# Substitutions in a nanobody against a Bacteroidota acylphosphatase

The target is an acylphosphatase from Bacteroidota, possibly one domain of the protein: MQQTVSIIISGKVQGVFFRQSTKEKALELGLTGKVSNLPDGTVHIVATGSPDALELLSAWCQQGPPKANVFSVTIEKLPLQVFEKFMIDRFK

The starting binder is a 119-residue nanobody (VHH): QVQLQESGGGLVQAGGSLRLSCAASGFPFIPLGMGWYRQAPGKEREFVAWIRLLGRTKYADSVKGRFTISRDNAKNTVYLQMNSLKPEDTAVYYCARSDLNNPWDPDYWGQGTQVTVSS

Predicted structure:
Amino acid sequence: MQQTVSIIISGKVQGVFFRQSTKEKALELGLTGKVSNLPDGTVHIVATGSPDALELLSAWCQQGPPKANVFSVTIEKLPLQVFEKFMIDRFK
Amino acid sequence: QVQLQESGGGLVQAGGSLRLSCAASGFPFIPLGMGWYRQAPGKEREFVAWIRLLGRTKYADSVKGRFTISRDNAKNTVYLQMNSLKPEDTAVYYCARSDLNNPWDPDYWGQGTQVTVSS
């Protein structure tokens, strides 16, 4: 059964390869979706896949890549969204 | 600083209901797995119910259909709704944190709350 979640990560999480590492982890777990940096300094993930895979992604986010310092991870269920792949979402 | 605080225990007649709560505080992250365990006098502590971050559950056979575990991640709180209580359910009930996939070896325990079911 597929679900979609929003994950928001706070801390020293931008400029430390968090988005690229998230994409690699999500692909490893078979997840689709997107990851972006938000203007408030957080990282935002929208991911679709099995509940088991989504929980593993959330657990990974507590550590993040080696240079990150994660303060909090917040997860929220969303209405199901379909993605073709997992991508880094850039606004510019 | 890290704390699990159980509440809602008490004395209840057989066939009755109680709702236990476990408030988690001081943890750097919301617990990935949370469970309820119980210890009756003269017995080993035993698994009762367990819930994962996104709501998947597991129950001991002795409580299936009577007990329901749930969690409110916004309040960092886990609940155990206990219905159709029997004298055999009399025990100290503990809340505990576990890893995502290991309900059998929790790594942090609450102080416990007494549940007594009279016949």

Numbering runs sequentially along each chain and follows no antibody scheme. The target site comprises a helical stretch from P51 to Q63, the loop residue V70, and neighbouring strand residues including V5, F71, S72, V73, I75 and K77.

At the start, binder R52 forms salt bridges with target D52 and E55, and binder R56 pairs with D52. Binder L53 and L54 lie between helix and strands, binder L32 and L100 rest on the helix, and binder F29 contacts target Q62, V70, S72 and V73.

All structures and binding effects here are computed estimates that await experimental confirmation. Each variant is built on the template, the best design so far, and all substitutions are in the binder.

## 1. Positions 28, 32 and 103

Following P to R at position 28, L to I at position 32 and P to L at position 103, the target is predicted to be bound about as well as by the template. Where P28 only brushed target F71, R28 hydrogen-bonds to the V70 backbone. I32 keeps target A59 and adds E55, and L103 reaches target L56. Binder L100, however, loses target E55 and L56, which may offset the gains. The template stays.

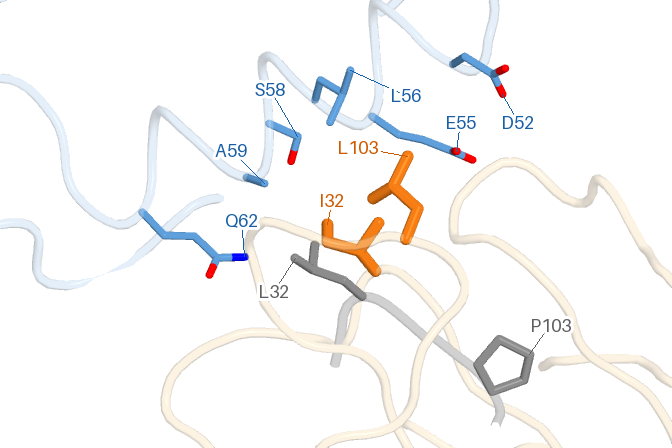
L to I at position 32 and P to L at position 103, with old side chains gray, new ones orange, and target residues including E55, L56 and A59 blue. Dashes in these pictures mark polar contacts in a single prediction; the text counts only contacts that most of the models share.

## 2. Positions 32, 53 and 56

For predicted binding, L to D at position 32, L to I at position 53 and R to K at position 56 are together very harmful. The variant cannot be placed reliably on the target. In the template, L32 touches target A59, L53 covers E55 and I75, and R56 pairs with D52. A new carboxylate beside an acidic helix is a plausible problem, but its effect is not isolated. The variant is dropped.

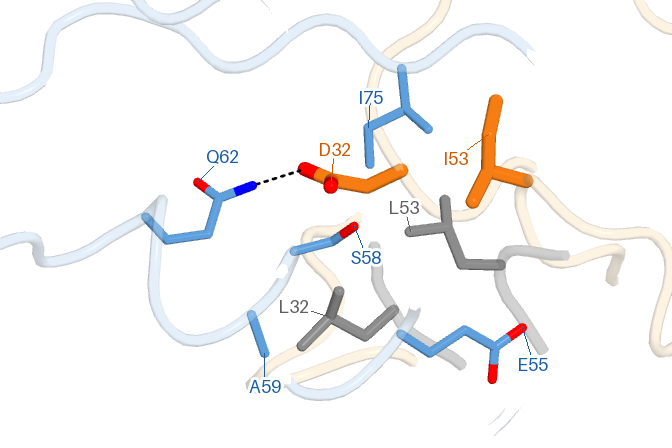
L to I at position 53 and L to D at position 32, with target E55, A59 and I75.

## 3. Positions 28, 30 and 104

The variant carries P to R at position 28, I to V at position 30 and W to Y at position 104; computed verdict, inconsequential. R28 again bonds to the target V70 backbone. Residue 30 only grazes target Q62 in either form, and neither aromatic at 104 holds a lasting contact. The extra hydrogen bond appears to be worth little here, and the template is unchanged.

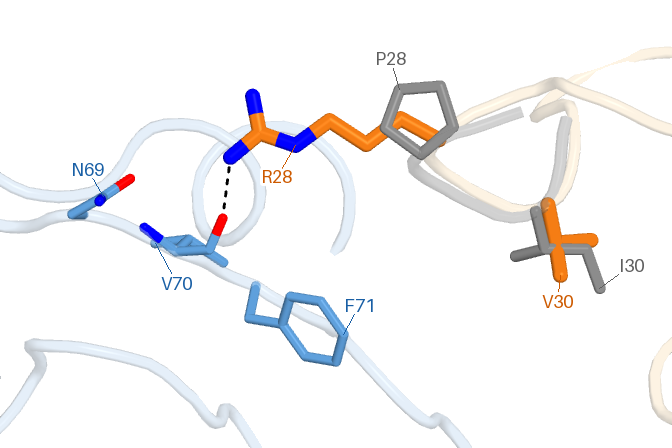
P to R at position 28 and I to V at position 30, with target N69, V70 and F71.

## 4. Positions 28, 99 and 103

Placed in the template, P to R at position 28, D to G at position 99 and P to L at position 103 shift predicted binding favorably. L103 lies against target D52 and L56, where proline had no stable contact. R28 only skims target Q62, and residue 99 has no steady partner before or after.

The pose also moves. Binder I30 and L53 gain backbone hydrogen bonds to target Q62 and E55 respectively, and L32 reaches E55, while F29 leaves target V70, S72 and V73. Glycine may let CDR3 settle differently while removing a negative charge, though no variant tests it alone. All three substitutions enter the template.

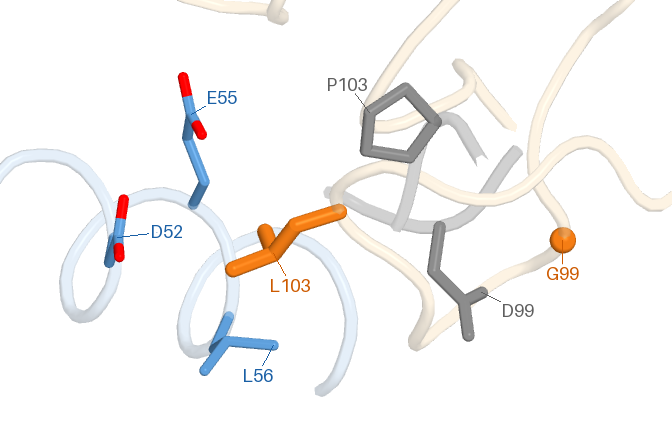
P to L at position 103 and D to G at position 99, with target D52, E55 and L56 and the old binder overlaid on the new pose.

## 5. Position 103

The verdict on L to E at position 103 is reduced predicted binding. Leucine sat against target D52 and L56, whereas glutamate hardly reaches L56. Binder L100 also loses target A59, and new contacts from binder R56 to target P51 and E55 do not make up the difference. A surface formed by a leucine and an aspartate probably suits a nonpolar partner better than another acid. L103 stays.

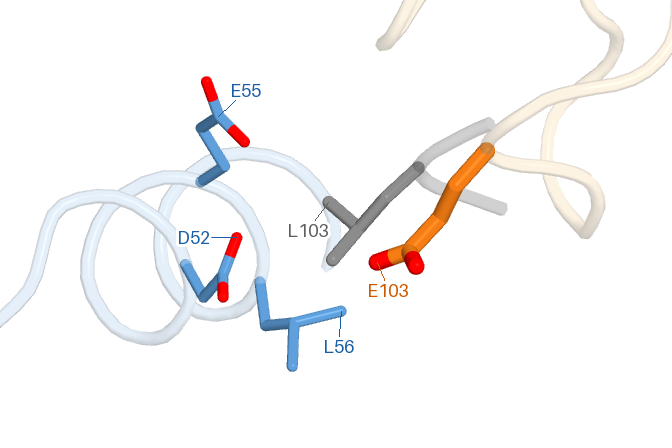
L to E at position 103, with target D52, E55 and L56.

## 6. Position 30

Frankly, I to Y at position 30 looks like a wash in the prediction. The backbone hydrogen bond to target Q62 gives way to glancing contacts with Q62, V73, T74 and I75. Meanwhile binder R28 gains a bond to the target V70 backbone, which may compensate. The template keeps I30.

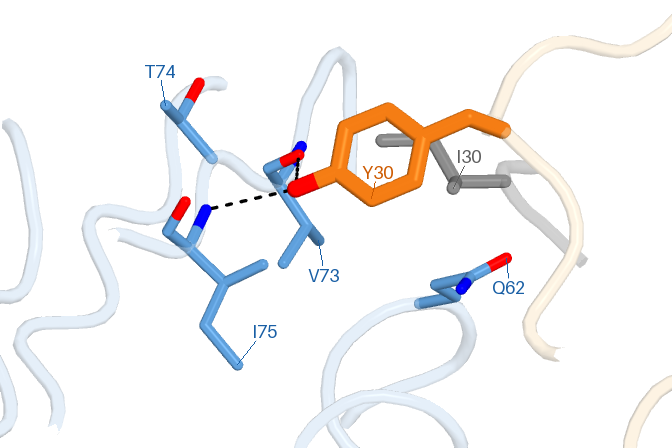
I to Y at position 30, with target Q62, V73, T74 and I75.

## 7. Positions 29, 32 and 52

After F to N at position 29, L to H at position 32 and R to K at position 52, the target is expected to be bound far worse than by the template. No dependable pose emerges. In the template, F29 contacts the target only lightly, but L32 covers target E55 and A59, and R52 bridges D52 and E55. Lysine may span two carboxylates less well than arginine, and histidine may fit the helix poorly. None of the three is kept.

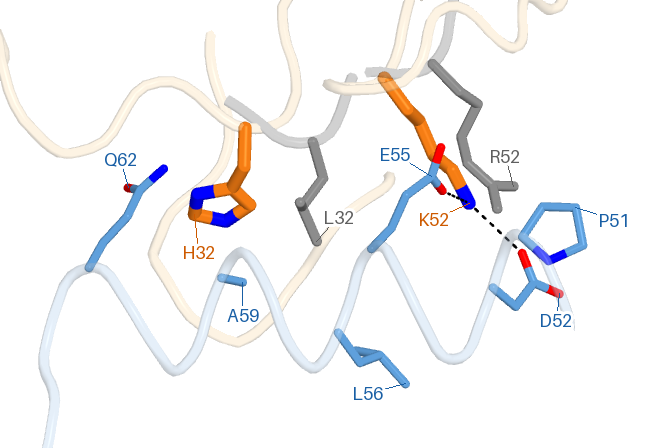
L to H at position 32 and R to K at position 52, with target D52, E55 and A59.

## 8. Positions 30, 56 and 103

For modelled binding, I to N at position 30, R to L at position 56 and L to Y at position 103 are strongly harmful. N30 lacks the backbone bond to target Q62, binder L56 cannot form the salt bridge to target D52, and Y103 loses the packing on target D52 and L56. Binder L100 also leaves target A59. F29 recovers target V70, S72 and V73, but the combined losses seem to outweigh this. The template stands.

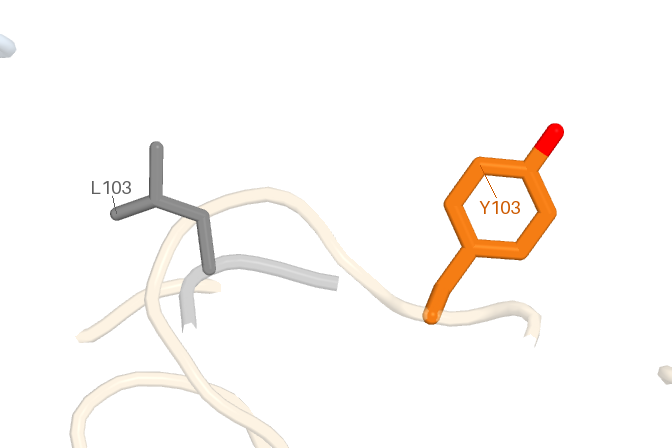
L to Y at position 103, with the old binder overlaid on the new pose and no target residue near enough to draw.

## 9. Positions 52, 54 and 101

This variant combines R to L at position 52, L to Y at position 54 and N to L at position 101; predicted verdict, severely detrimental. Its placement is too uncertain to read contacts from. Leucine cannot replace the salt bridges of R52. Tyrosine may also be too bulky for the niche that binder L54 fills among target V5, P51, L54, E55, I75 and K77. N101 had little contact to lose. The variant is set aside.

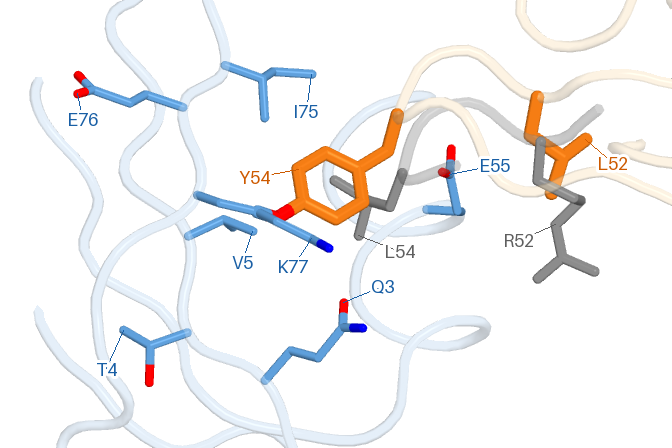
L to Y at position 54 and R to L at position 52, with target V5, E55, I75 and K77.

## 10. Positions 52, 53 and 103

Introduced into the template, R to N at position 52, L to R at position 53 and L to I at position 103 shift computed binding sharply for the worse. There is no trustworthy pose. Asparagine lacks the charge and reach that R52 brings to target D52 and E55, and R53 puts a charge where leucine met target I75. Either could matter, as could the altered branching at 103. Nothing carries forward.

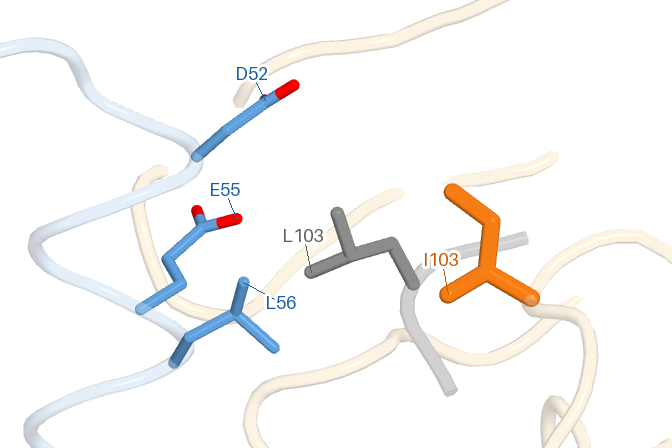
L to I at position 103, with target D52, E55 and L56 and the variant overlaid on the earlier design's pose.

## 11. Positions 30, 32 and 98

The verdict on I to V at position 30, L to I at position 32 and S to A at position 98 is improved predicted binding. V30 preserves the backbone bond to target Q62, and I32 adds target L56 to its contacts with E55 and A59. Residue 98 has no persistent contact in either form, and binder L100 loses target Q62. The broader packing of I32 may help, although that substitution was also part of neutral variant 1. This becomes the template.

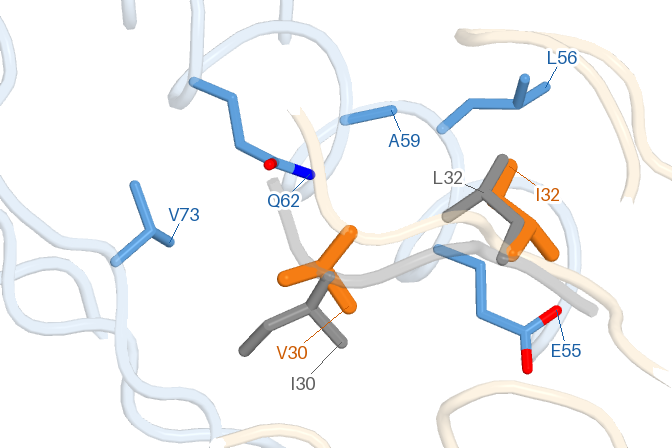
L to I at position 32 and I to V at position 30, with target E55, L56, A59 and Q62.

## 12. Positions 32, 101 and 102

Taken together, I to L at position 32, N to S at position 101 and N to R at position 102 look like a large step backward in predicted binding. L32 gives up target L56. S101 keeps only a faint touch on that residue, R102 finds no steady partner, and binder F29 gains target Q62. Since earlier templates tolerated L32, these contacts do not explain so large a drop. The template is retained.

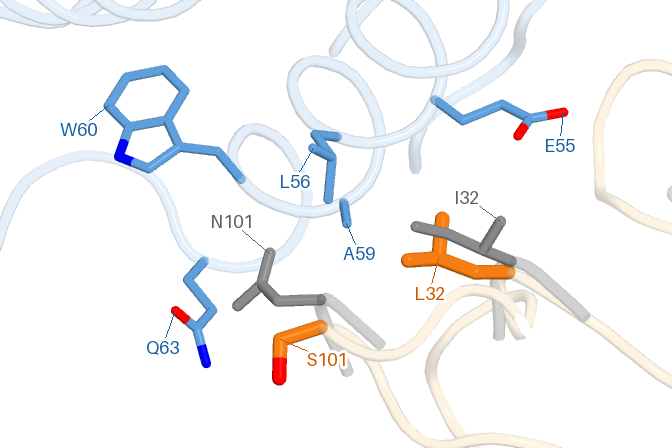
I to L at position 32 and N to S at position 101, with target E55, L56, A59 and W60.

## 13. Position 107

Following D to A at position 107, the target is predicted to be bound better than by the template. Neither side chain makes a stable target contact, so the effect seems indirect. In CDR1, R28 gains the bond to the target V70 backbone, and F29 gains target Q62 and V70. Removing the acid might alter loop conformation or ease repulsion from the acidic site. A107 joins the template.

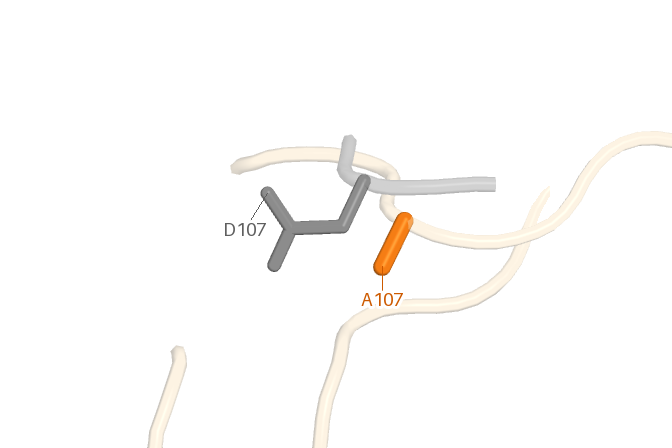
D to A at position 107, with no target residue close enough to show.

## 14. Position 30

For computed binding, V to L at position 30 is harmful. The backbone bond to target Q62 survives, but the neighbours suffer: R28 loses its bond to target V70, and F29 comes off Q62 and V70. The longer side chain may nudge CDR1 out of place. Isoleucine and tyrosine were comparable in an earlier template, so this need not be a simple size limit. V30 stays.

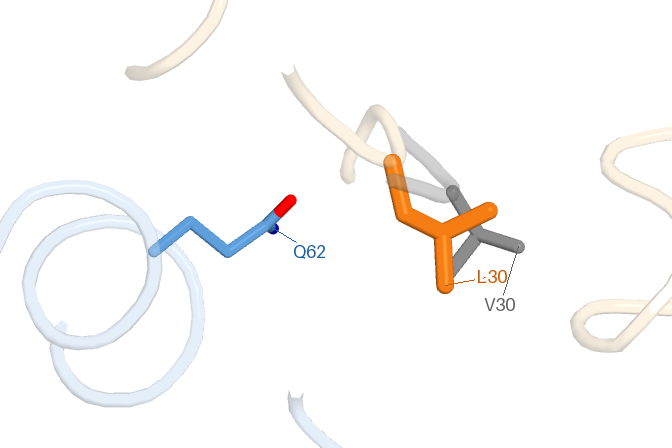
V to L at position 30, with target Q62.

## 15. Positions 28, 29 and 52

The substitutions are R to I at position 28, F to Y at position 29 and R to I at position 52; modelled verdict, highly detrimental. The binder finds no well-defined placement. Isoleucine can supply neither the side-chain bond from R28 to target V70 nor the salt bridges from R52 to D52 and E55. Tyrosine adds a hydroxyl to a ring already surrounded by target Q62 and V70 through V73. These possible causes cannot be separated, and the template holds.

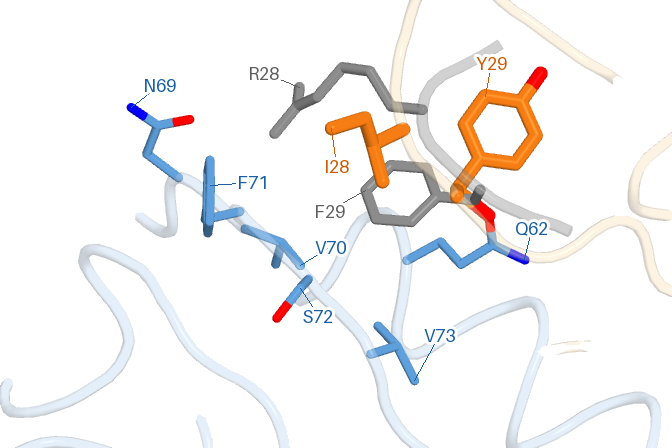
F to Y at position 29 and R to I at position 28, with target Q62, V70, F71, S72 and V73.

## 16. Positions 32, 52 and 103

In the template, I to L at position 32, R to S at position 52 and L to P at position 103 shift predicted binding very unfavorably. Again the pose is unresolved. Two substitutions restore starting residues, replacing side chains that touch target L56. Because the starting design had a defined pose with both, suspicion falls on losing the R52 salt bridges, though this remains an inference. The variant is discarded.

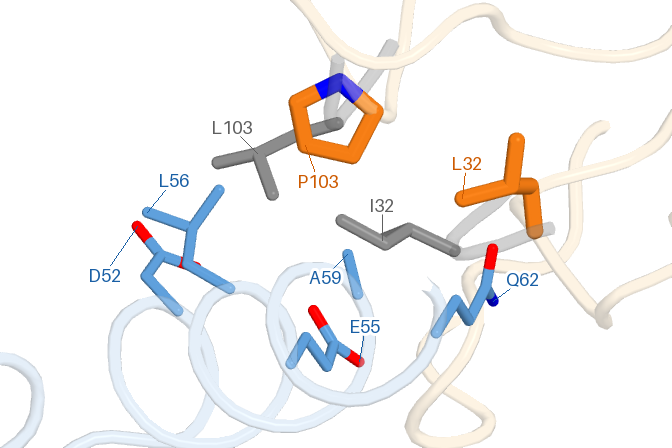
I to L at position 32 and L to P at position 103, with target D52, E55, L56 and A59 and the variant overlaid on the earlier design's pose.

## 17. Position 29

The verdict on F to I at position 29 is greatly reduced predicted binding. The ring spanned target Q62, V70, F71, S72 and V73, whereas isoleucine reaches only Q62. The losses spread: binder I32 leaves target L56, binder L53 loses its backbone bond to E55, and binder L54 leaves P51. Hydrophobicity alone seems insufficient, and the broad, flat ring may help seat the whole binder. F29 is kept.

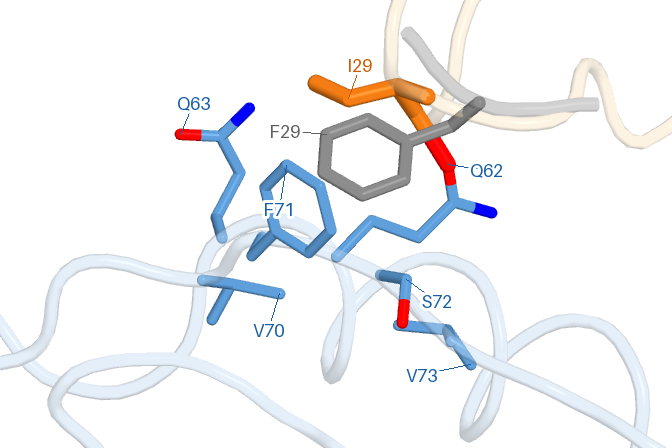
F to I at position 29, with target Q62, V70, F71, S72 and V73.

## 18. Position 103

In the current template, L to E at position 103 looks like a step backward for predicted binding. The packing on target D52 and L56 is replaced by a carboxylate close to D52, which suggests repulsion. R28 loses its bond to target V70, and F29 loses V70 and F71. As in variant 5, binder R56 gains target P51 and a salt bridge to E55 without rescuing the result. L103 remains.

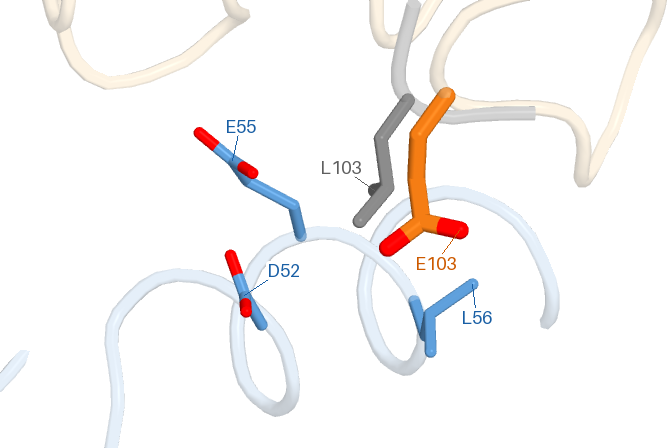
L to E at position 103, shown with target D52, E55 and L56.

## The final design and what the target favors

The best design is variant 13: QVQLQESGGGLVQAGGSLRLSCAASGFRFVPIGMGWYRQAPGKEREFVAWIRLLGRTKYADSVKGRFTISRDNAKNTVYLQMNSLKPEDTAVYYCARAGLNNLWDPAYWGQGTQVTVSS

It differs from the start by R28, V30, I32, A98, G99, L103 and A107. Its predicted binding is far better than that of the starting design, and its interface is modelled with confidence.

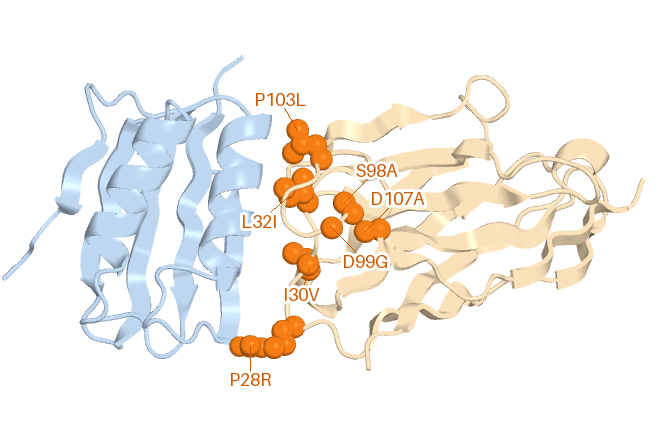
The whole final complex, with the target pale blue, the binder pale orange and side chains that differ from the start as orange spheres.

In CDR1, the predictions favor phenylalanine at binder position 29, spread across target Q62 and V70 through V73. Valine is preferred to leucine at position 30, whose backbone bonds to target Q62. Nonpolar I32 fits against the helix, while the hydrogen bond from R28 appears secondary.

In CDR2, they favor keeping R52 opposite target D52 and E55. Every variant that replaces it, even with lysine, lacks a reliable pose, although each also carries other substitutions. Binder L53 and L54 supply nonpolar packing and backbone hydrogen bonds between helix and strands, and likewise are never changed alone.

In CDR3, the favored design has L100 on target A59, Q62 and Q63, and L103 on target D52 and L56. Alanine is preferred to aspartate at 107 despite having no steady contact. Overall, the predictions favor nonpolar side chains along the helix with an arginine facing its acids, and they argue against placing an acid near target D52, giving up the ring at 29, or replacing R52.